Researcher: An exposed sheet with hydrophobic side chains among polar ones poses a chemical problem: how can a helical minibinder cover the oily groups without leaving the polar ones stranded from water? Our site is on an SRPBCC domain-containing protein from Gammaproteobacteria.

The target sequence, possibly one domain of that protein, is: MLKRYLVDEVTDTRASRKQAFKLFADAENWSSWCSVVRHARLLNGGWRPGALLLFVADLPRLPPAPVVVKVLEYKENERITWGLQLPFARVIHRFTFIDDEQGGCRVHQEEWSEGLMTLLTWPAGKLIHRFDTRFAAEYAAMF

The 74-residue starting binder is: MYEELDRLLREARELAERSGGNPMVEALARQVERLHEIVQYLNLDSPEDREIYRGYVTLARGYVAAARAALARQ

Folding the sequences together gives this model.
Amino acid sequence: MLKRYLVDEVTDTRASRKQAFKLFADAENWSSWCSVVRHARLLNGGWRPGALLLFVADLPRLPPAPVVVKVLEYKENERITWGLQLPFARVIHRFTFIDDEQGGCRVHQEEWSEGLMTLLTWPAGKLIHRFDTRFAAEYAAMF
Amino acid sequence: MYEELDRLLREARELAERSGGNPMVEALARQVERLHEIVQYLNLDSPEDREIYRGYVTLARGYVAAARAALARQ
């Protein structure tokens, strides 16, 4: 089973774990603070395993790109994981919210691909890293 | 107005059946099925959702074309 990490970053915030999670979980509000998200919403109800999350990526000099992912794990104030299924591969994205020793929150962002045709994700890897890094920086700036 | 993606799904399923279990053709047909499910949640009165739908039809056409090519090679 092939596995390739695309993003493995920690972002520090002054926000409590609950505050950090609450801002993150409000997907419809992402476009108000994140320059690389044109639109985001849950398509079939709220956060739960099996929910569908739509977001439209809006990287500079590229056409807007809609992405629909399936929520794989939702643990309130702790962790959100979603996946994008491709032929013979899938891309997994996980955010873990961790209390720090000072009343703030560390957000661990991981994104990786799995499967026999993991190389099909090669052309998107740089774009994924650019999107994820910008998202994390702008998210942290909200606190 | 999901008619084009319905047609593409029917074709993808026919190709998978004709392939006799070819794993590439089957995986491509499952992708068309996934796209068909997703578009049920779009509101085609919305211009934004119409654009998303058009992108998914284009992607599904690509998957069907790849399935045809894989079938022709077996």

Modeller: Structures and outcomes here all come from computation, with no assay behind them. The target's strands present Leu52, Leu54, Val56, Pro66 and Val68, along with His39 and Arg41. Its loops add Leu43, Asn44, Pro87 and Phe88. The binder faces this surface with helices 2 and 3.

Researcher: What happens when the starting binder takes Met24Gln, Tyr41Phe and Asp49Lys together?

Modeller: That mutant is expected to be a much weaker binder. Originally, binder Met24 rests against target Phe88, binder Tyr41 covers target Leu43, Asn44 and Leu52, and binder Asp49 forms a salt bridge with target Arg41. The mutant cannot be placed reliably. Lysine facing arginine suggests repulsion, but the replacements also make position 24 polar and remove a hydroxyl, so none can be singled out.

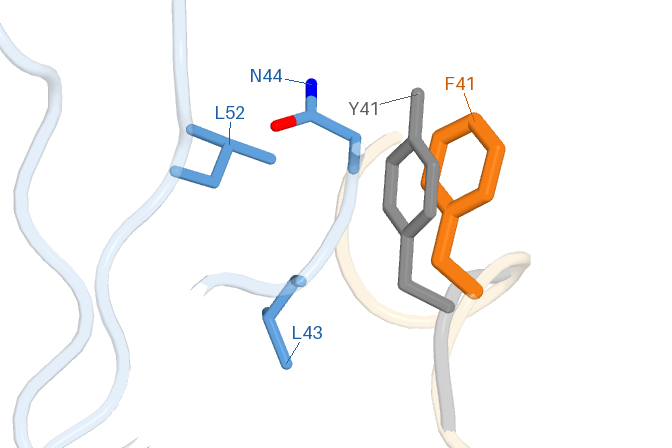
Tyr41Phe is laid onto the earlier pose near target Leu43, Asn44 and Leu52, with the old side chain gray, the new one orange and target residues blue. These views use one predicted model apiece and draw its polar contacts as dashes; the text counts only contacts that most of the models share.

Researcher: And Leu5Phe, in helix 1?

Modeller: Predicted binding is about the same, so the starting design remains the incumbent, the best so far and the parent of the next mutant. Neither side chain keeps contact with the target, which may explain the indifference.

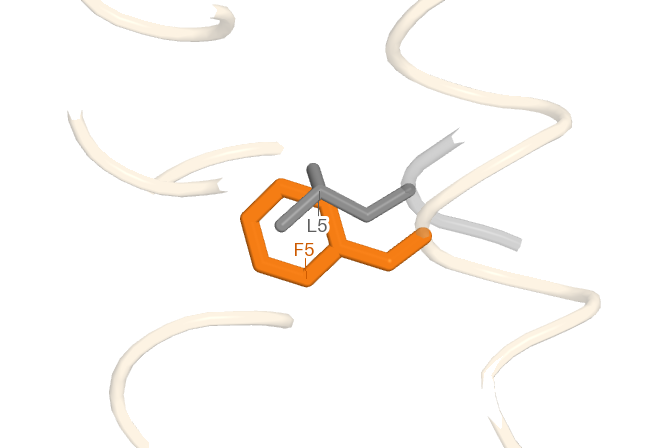
Leu5Phe is shown with no target residue close enough to draw.

Researcher: How does Tyr56Arg fare, in helix 3?

Modeller: A far weaker binder is expected. Binder Tyr56 lies against target Val68, while the mutant has no dependable pose. A flexible, charged side chain is probably a poor substitute for an aromatic ring over this hydrophobic patch.

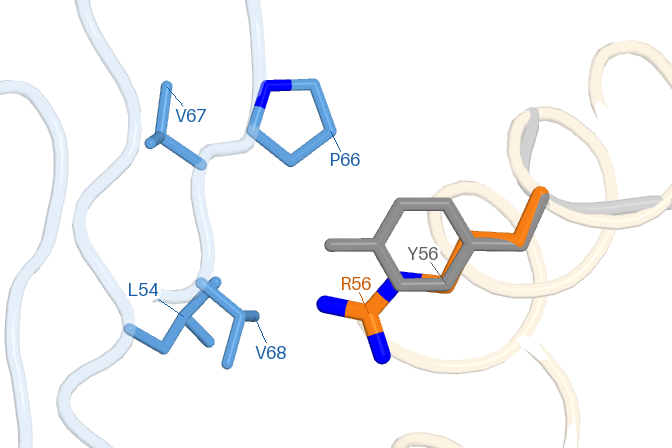
Tyr56Arg is overlaid on the earlier pose beside target Leu54, Pro66, Val67 and Val68.

Researcher: What about Gln31Tyr, in helix 2?

Modeller: It is expected to be a weaker binder and is dropped. Both glutamine and tyrosine sit against target Leu86 and Pro87, so the larger ring finds no new partner. The contacts alone do not explain the loss.

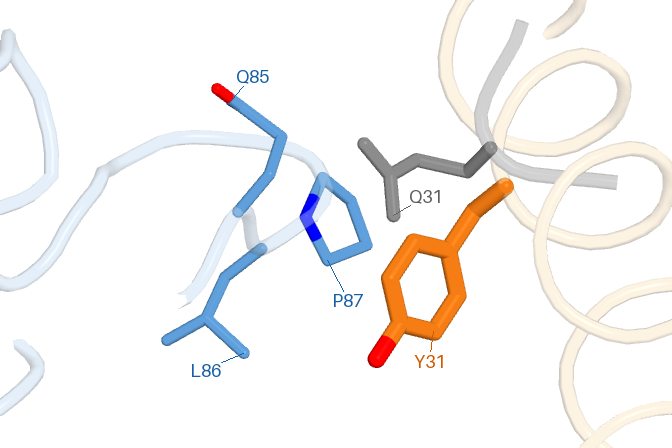
Gln31Tyr appears with target Gln85, Leu86 and Pro87.

Researcher: What does Gly55Val do, in helix 3?

Modeller: This mutant is expected to be a much stronger binder, and it becomes the incumbent. Glycine makes no lasting target contact, whereas valine reaches target Pro66. Its methyl groups plausibly fill a gap beside the proline ring, shielding nonpolar surface from water. Replacing a flexible glycine may also steady the helix.

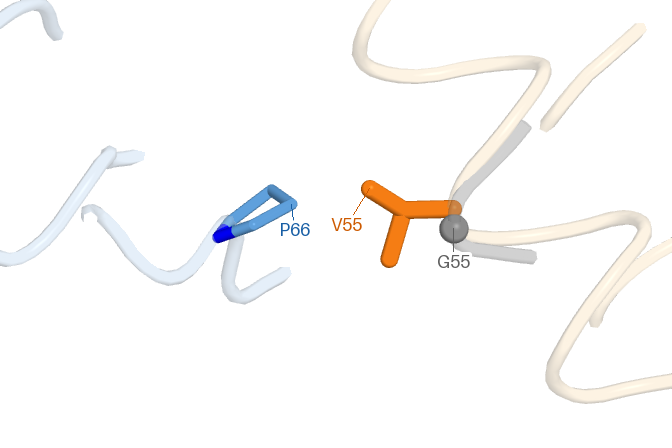
Gly55Val is shown beside target Pro66.

Researcher: With Val55 carried forward, what comes of Pro23Leu, in helix 2?

Modeller: Expected binding hardly changes, so proline stays. Either residue leans on target Phe88, and leucine seems merely to exchange one hydrocarbon contact for another.

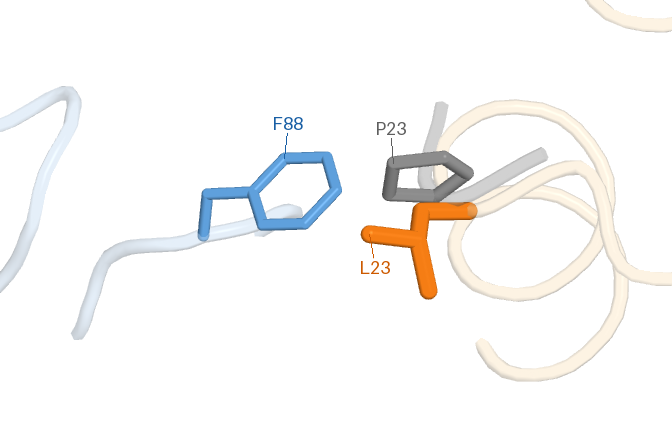
Pro23Leu appears next to target Phe88.

Researcher: And Tyr41Ser, further along that helix?

Modeller: The prediction is a much weaker binder. Serine still touches target Leu43 and forms a hydrogen bond with target Asn44, but tyrosine's contact with target Leu52 is gone. A hydrogen bond, which must compete with water, apparently cannot make up for the broad cover of the ring.

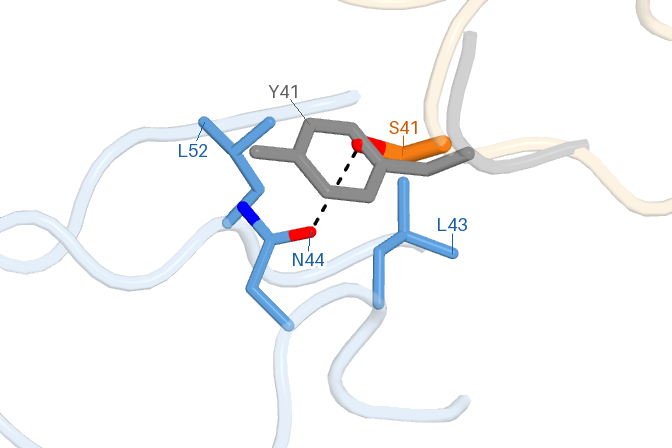
Tyr41Ser is shown with target Leu43, Asn44 and Leu52.

Researcher: Arg34Asp reverses a charge in helix 2. What follows?

Modeller: The mutant is expected to bind about as well as the incumbent, which stays. Binder Arg34 only grazes target Val68, Leu84 and Gln85, and aspartate makes no persistent contact. With no salt bridge to the target at stake, the charge seems to matter little.

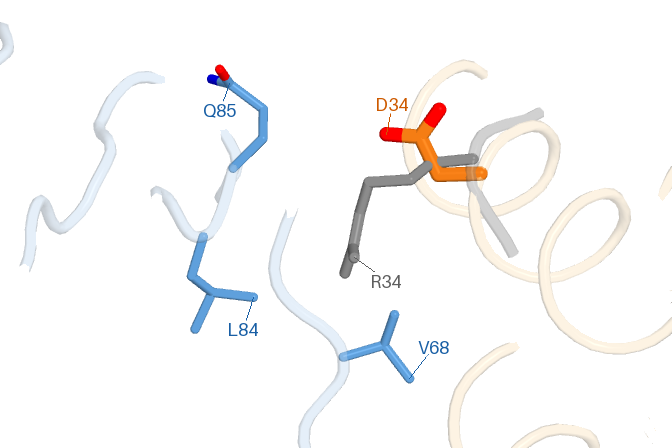
Arg34Asp appears with target Val68, Leu84 and Gln85.

Researcher: How about Ile38Met, also in helix 2?

Modeller: It is expected to be a far weaker binder. Both side chains meet target Val68, and binder Arg34 even gains a contact with target Gln85, so the contacts leave the loss unexplained. Perhaps compact, branched isoleucine fits in a way that the longer, more flexible methionine cannot.

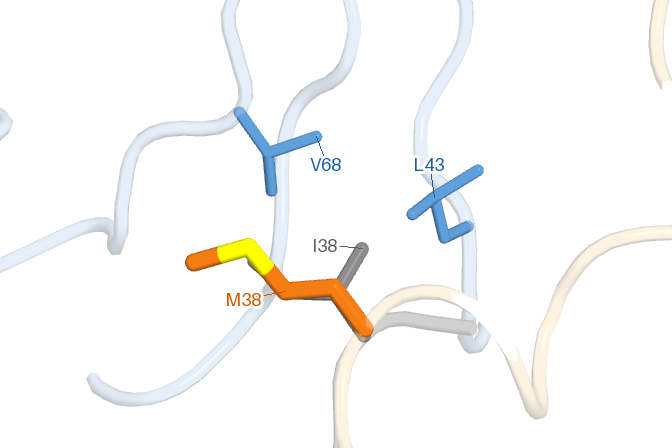
Ile38Met is shown near target Leu43 and Val68.

Researcher: What is the result of Ile52Tyr, in helix 3?

Modeller: Predicted strength is essentially unchanged, and isoleucine is kept. Tyrosine preserves the contacts with target Leu54 and Pro66 and adds target Val56. Elsewhere, binder Tyr56 gains a hydrogen bond to the backbone of target Pro66, while binder Glu48 loses touch with target His39. Gains and losses may cancel.

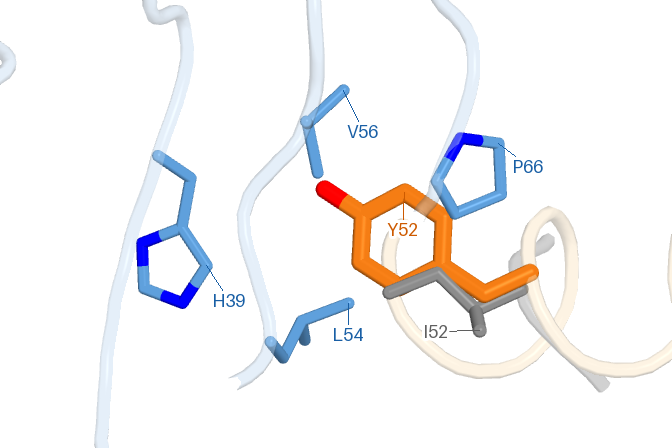
Ile52Tyr appears among target His39, Leu54, Val56 and Pro66.

Researcher: Suppose Leu5Phe returns, together with Arg54Glu and Leu59Arg in helix 3?

Modeller: A stronger binder is expected, and all three replacements enter the incumbent. Binder positions 5 and 54 have no steady target contact before or after. Neither does binder Leu59, but Arg59 donates a hydrogen bond to the backbone of target Pro66, whose carbonyl suits a long side chain tipped with donors.

Other contacts shift too: binder Arg34 now meets target Gln85, binder Ile52 reaches target Val56, and binder Tyr63 rests on target Pro87, while binder Tyr56 stops packing against target Val68. Arg59 is a plausible contributor, and Leu5Phe alone makes little difference in the starting design, but the gain can only be assigned to the combination.

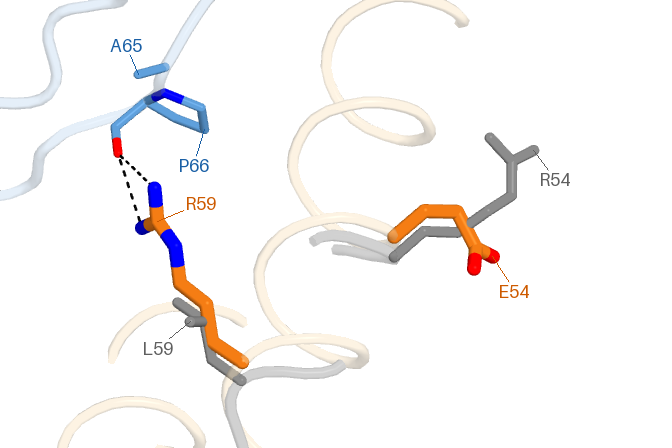
Leu59Arg and Arg54Glu are shown with target Ala65 and Pro66.

Researcher: From that incumbent, what does Gly62Leu do in helix 3?

Modeller: It leaves expected binding about level and is not retained. Neither residue holds a target contact. The contrast with Gly55Val suggests that enlarging a glycine helps when the new side chain has something to reach.

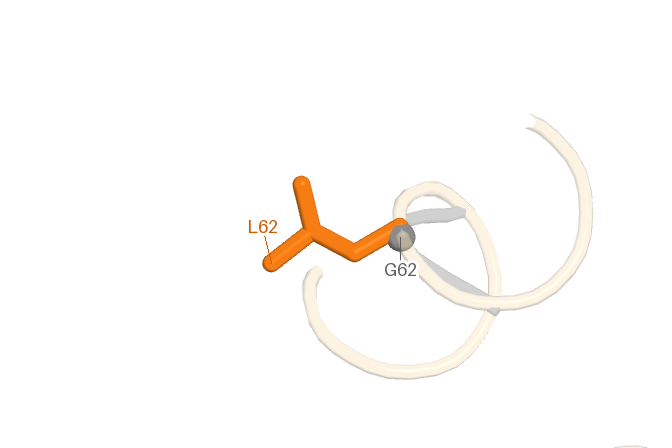
Gly62Leu appears with no target residue within drawing distance.

Researcher: And Pro23Ser?

Modeller: No appreciable change is predicted, so proline stays again. In this incumbent it only brushes target Phe88, as does serine. Since both leucine and serine are tolerated, binder position 23 looks peripheral.

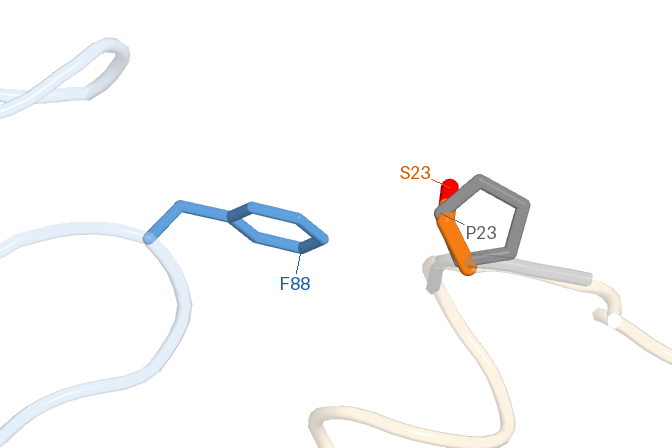
Pro23Ser is shown near target Phe88.

Researcher: What about Ala27Leu in helix 2, combined with Ile52Phe and Val55Ala?

Modeller: That mutant is expected to be a much weaker binder. In the incumbent, binder Ala27 touches target Phe88, binder Ile52 spans target Leu54, Val56 and Pro66, and binder Val55 also meets that proline. No trustworthy pose emerges for the mutant. Leucine might crowd the loop, and alanine might reopen the gap that valine fills. The earlier tolerance of tyrosine at binder position 52 argues against blaming a ring as such, but these effects are not separated.

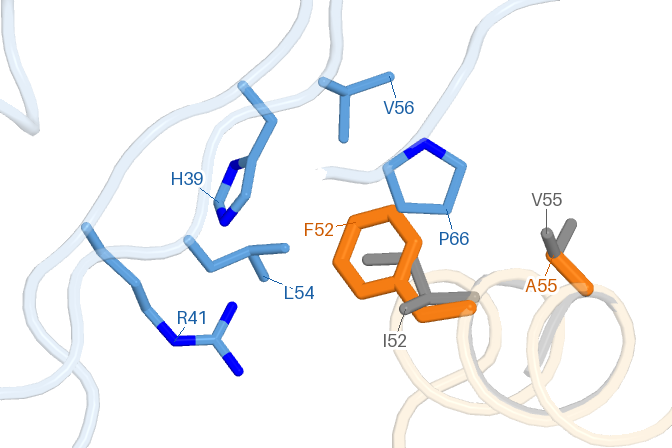
Ile52Phe and Val55Ala appear with target His39, Arg41, Leu54, Val56 and Pro66.

Researcher: How does Tyr41Thr compare with the incumbent?

Modeller: It comes out as a far weaker predicted binder. Its placement is too uncertain to describe new contacts. Threonine is probably too short to cover target Leu43, Asn44 and Leu52 as tyrosine does.

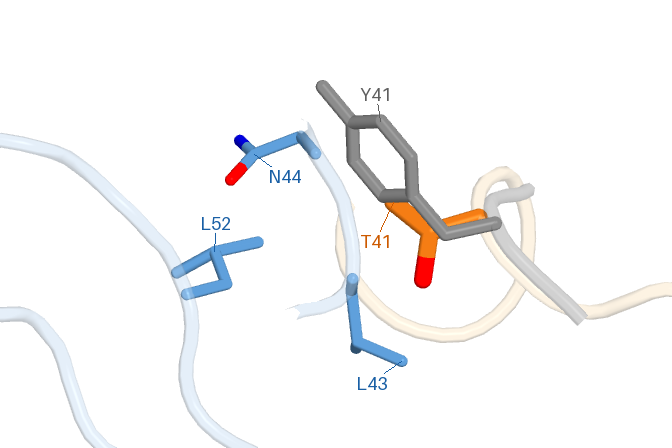
Tyr41Thr is shown beside target Leu43, Asn44 and Leu52.

Researcher: And Asp49Asn, in helix 3?

Modeller: A much weaker binder is expected here too. The salt bridge to target Arg41 becomes a hydrogen bond, and binder Ile52 loses its contact with target Val56. Asparagine is nearly the same size as aspartate but neutral, which points to the negative charge as the useful feature. That also fits the mutant containing Asp49Lys.

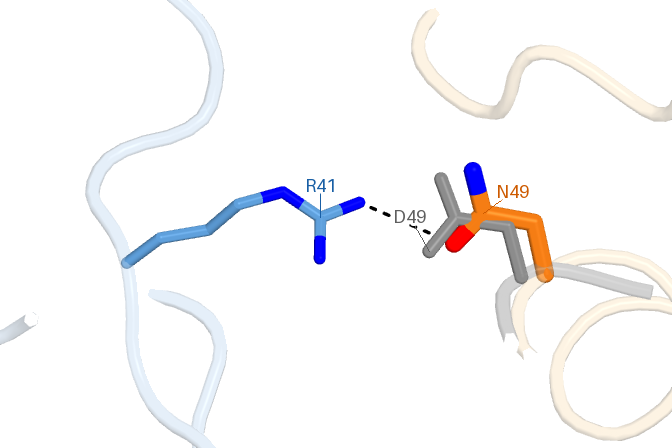
Asp49Asn appears with target Arg41.

Researcher: What happens with Tyr2Arg, in helix 1?

Modeller: The mutant is expected to be a stronger binder and takes over as the incumbent. Neither tyrosine nor arginine makes a sustained target contact, so the contacts offer no explanation for the gain.

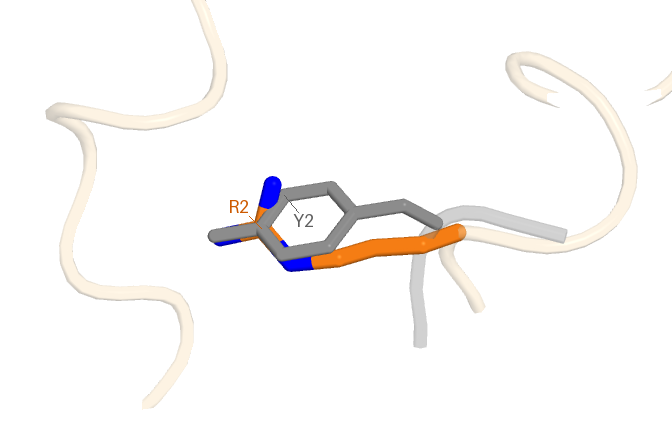
Tyr2Arg is shown with no target residue near enough to include.

Researcher: With Arg2 in place, what about Tyr41Gln?

Modeller: It is expected to be a much weaker binder and is set aside. Glutamine keeps the contact with target Leu43 but loses target Asn44 and Leu52. Taken with serine and threonine, this suggests that a polar group cannot stand in for tyrosine's broad aromatic surface.

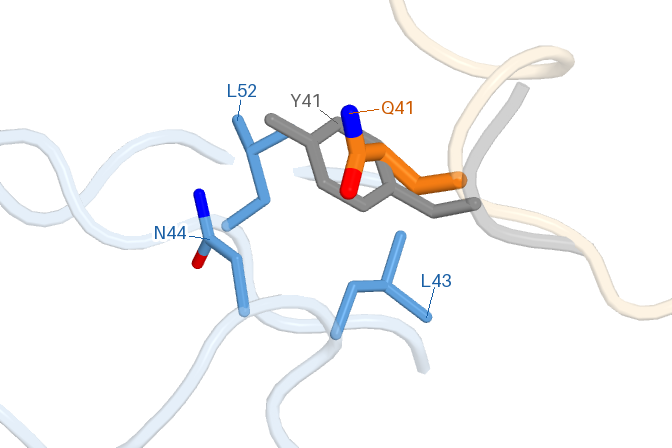
Tyr41Gln appears with target Leu43, Asn44 and Leu52.

Researcher: Which design is best overall?

Modeller: The one carrying Tyr2Arg, Leu5Phe, Arg54Glu, Gly55Val and Leu59Arg. It is expected to be a much stronger binder than the starting design, and its interface is predicted with confidence.

Its sequence is: MREEFDRLLREARELAERSGGNPMVEALARQVERLHEIVQYLNLDSPEDREIYEVYVTRARGYVAAARAALARQ

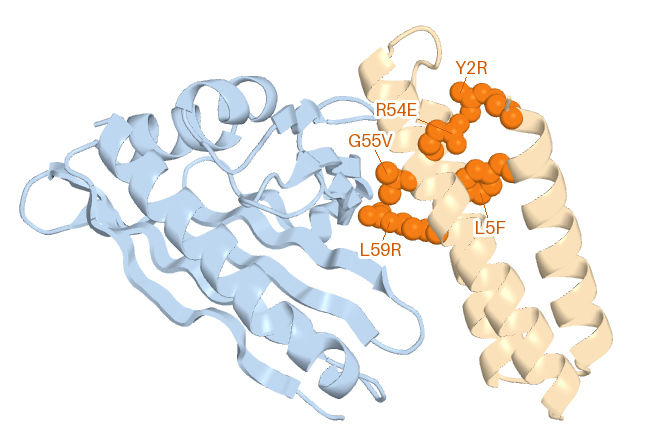
The whole final complex shows the target in pale blue and the binder in pale orange, with side chains that differ from the start as orange spheres.

Researcher: What does this target want from a binder?

Modeller: The predictions favor close hydrophobic cover with a few well-placed polar groups. On binder helix 2, that means tyrosine at position 41 over target Leu43, Asn44 and Leu52, and isoleucine at 38 against target Val68. Binder Met24 and Ala27 meet target Phe88. Glutamine is preferred to tyrosine at binder position 31, and in the final design it hydrogen-bonds to the backbone of target Gln85.

On binder helix 3, they favor a negative charge at 49 facing target Arg41, isoleucine or tyrosine at 52 over the strands, and valine at 55 against target Pro66. Binder Tyr56 ends up against that proline too, with a hydrogen bond to the backbone of target Val68. Binder Arg59 adds another backbone hydrogen bond, though its support comes only from a combined mutant.

They disfavor small or flexible polar residues at binder position 41, methionine at 38, loss of the charge at 49 and arginine at 56. The replacements tried at binder positions 23, 34 and 62 make little predicted difference, while binder Arg2 is favored for reasons the contacts do not reveal.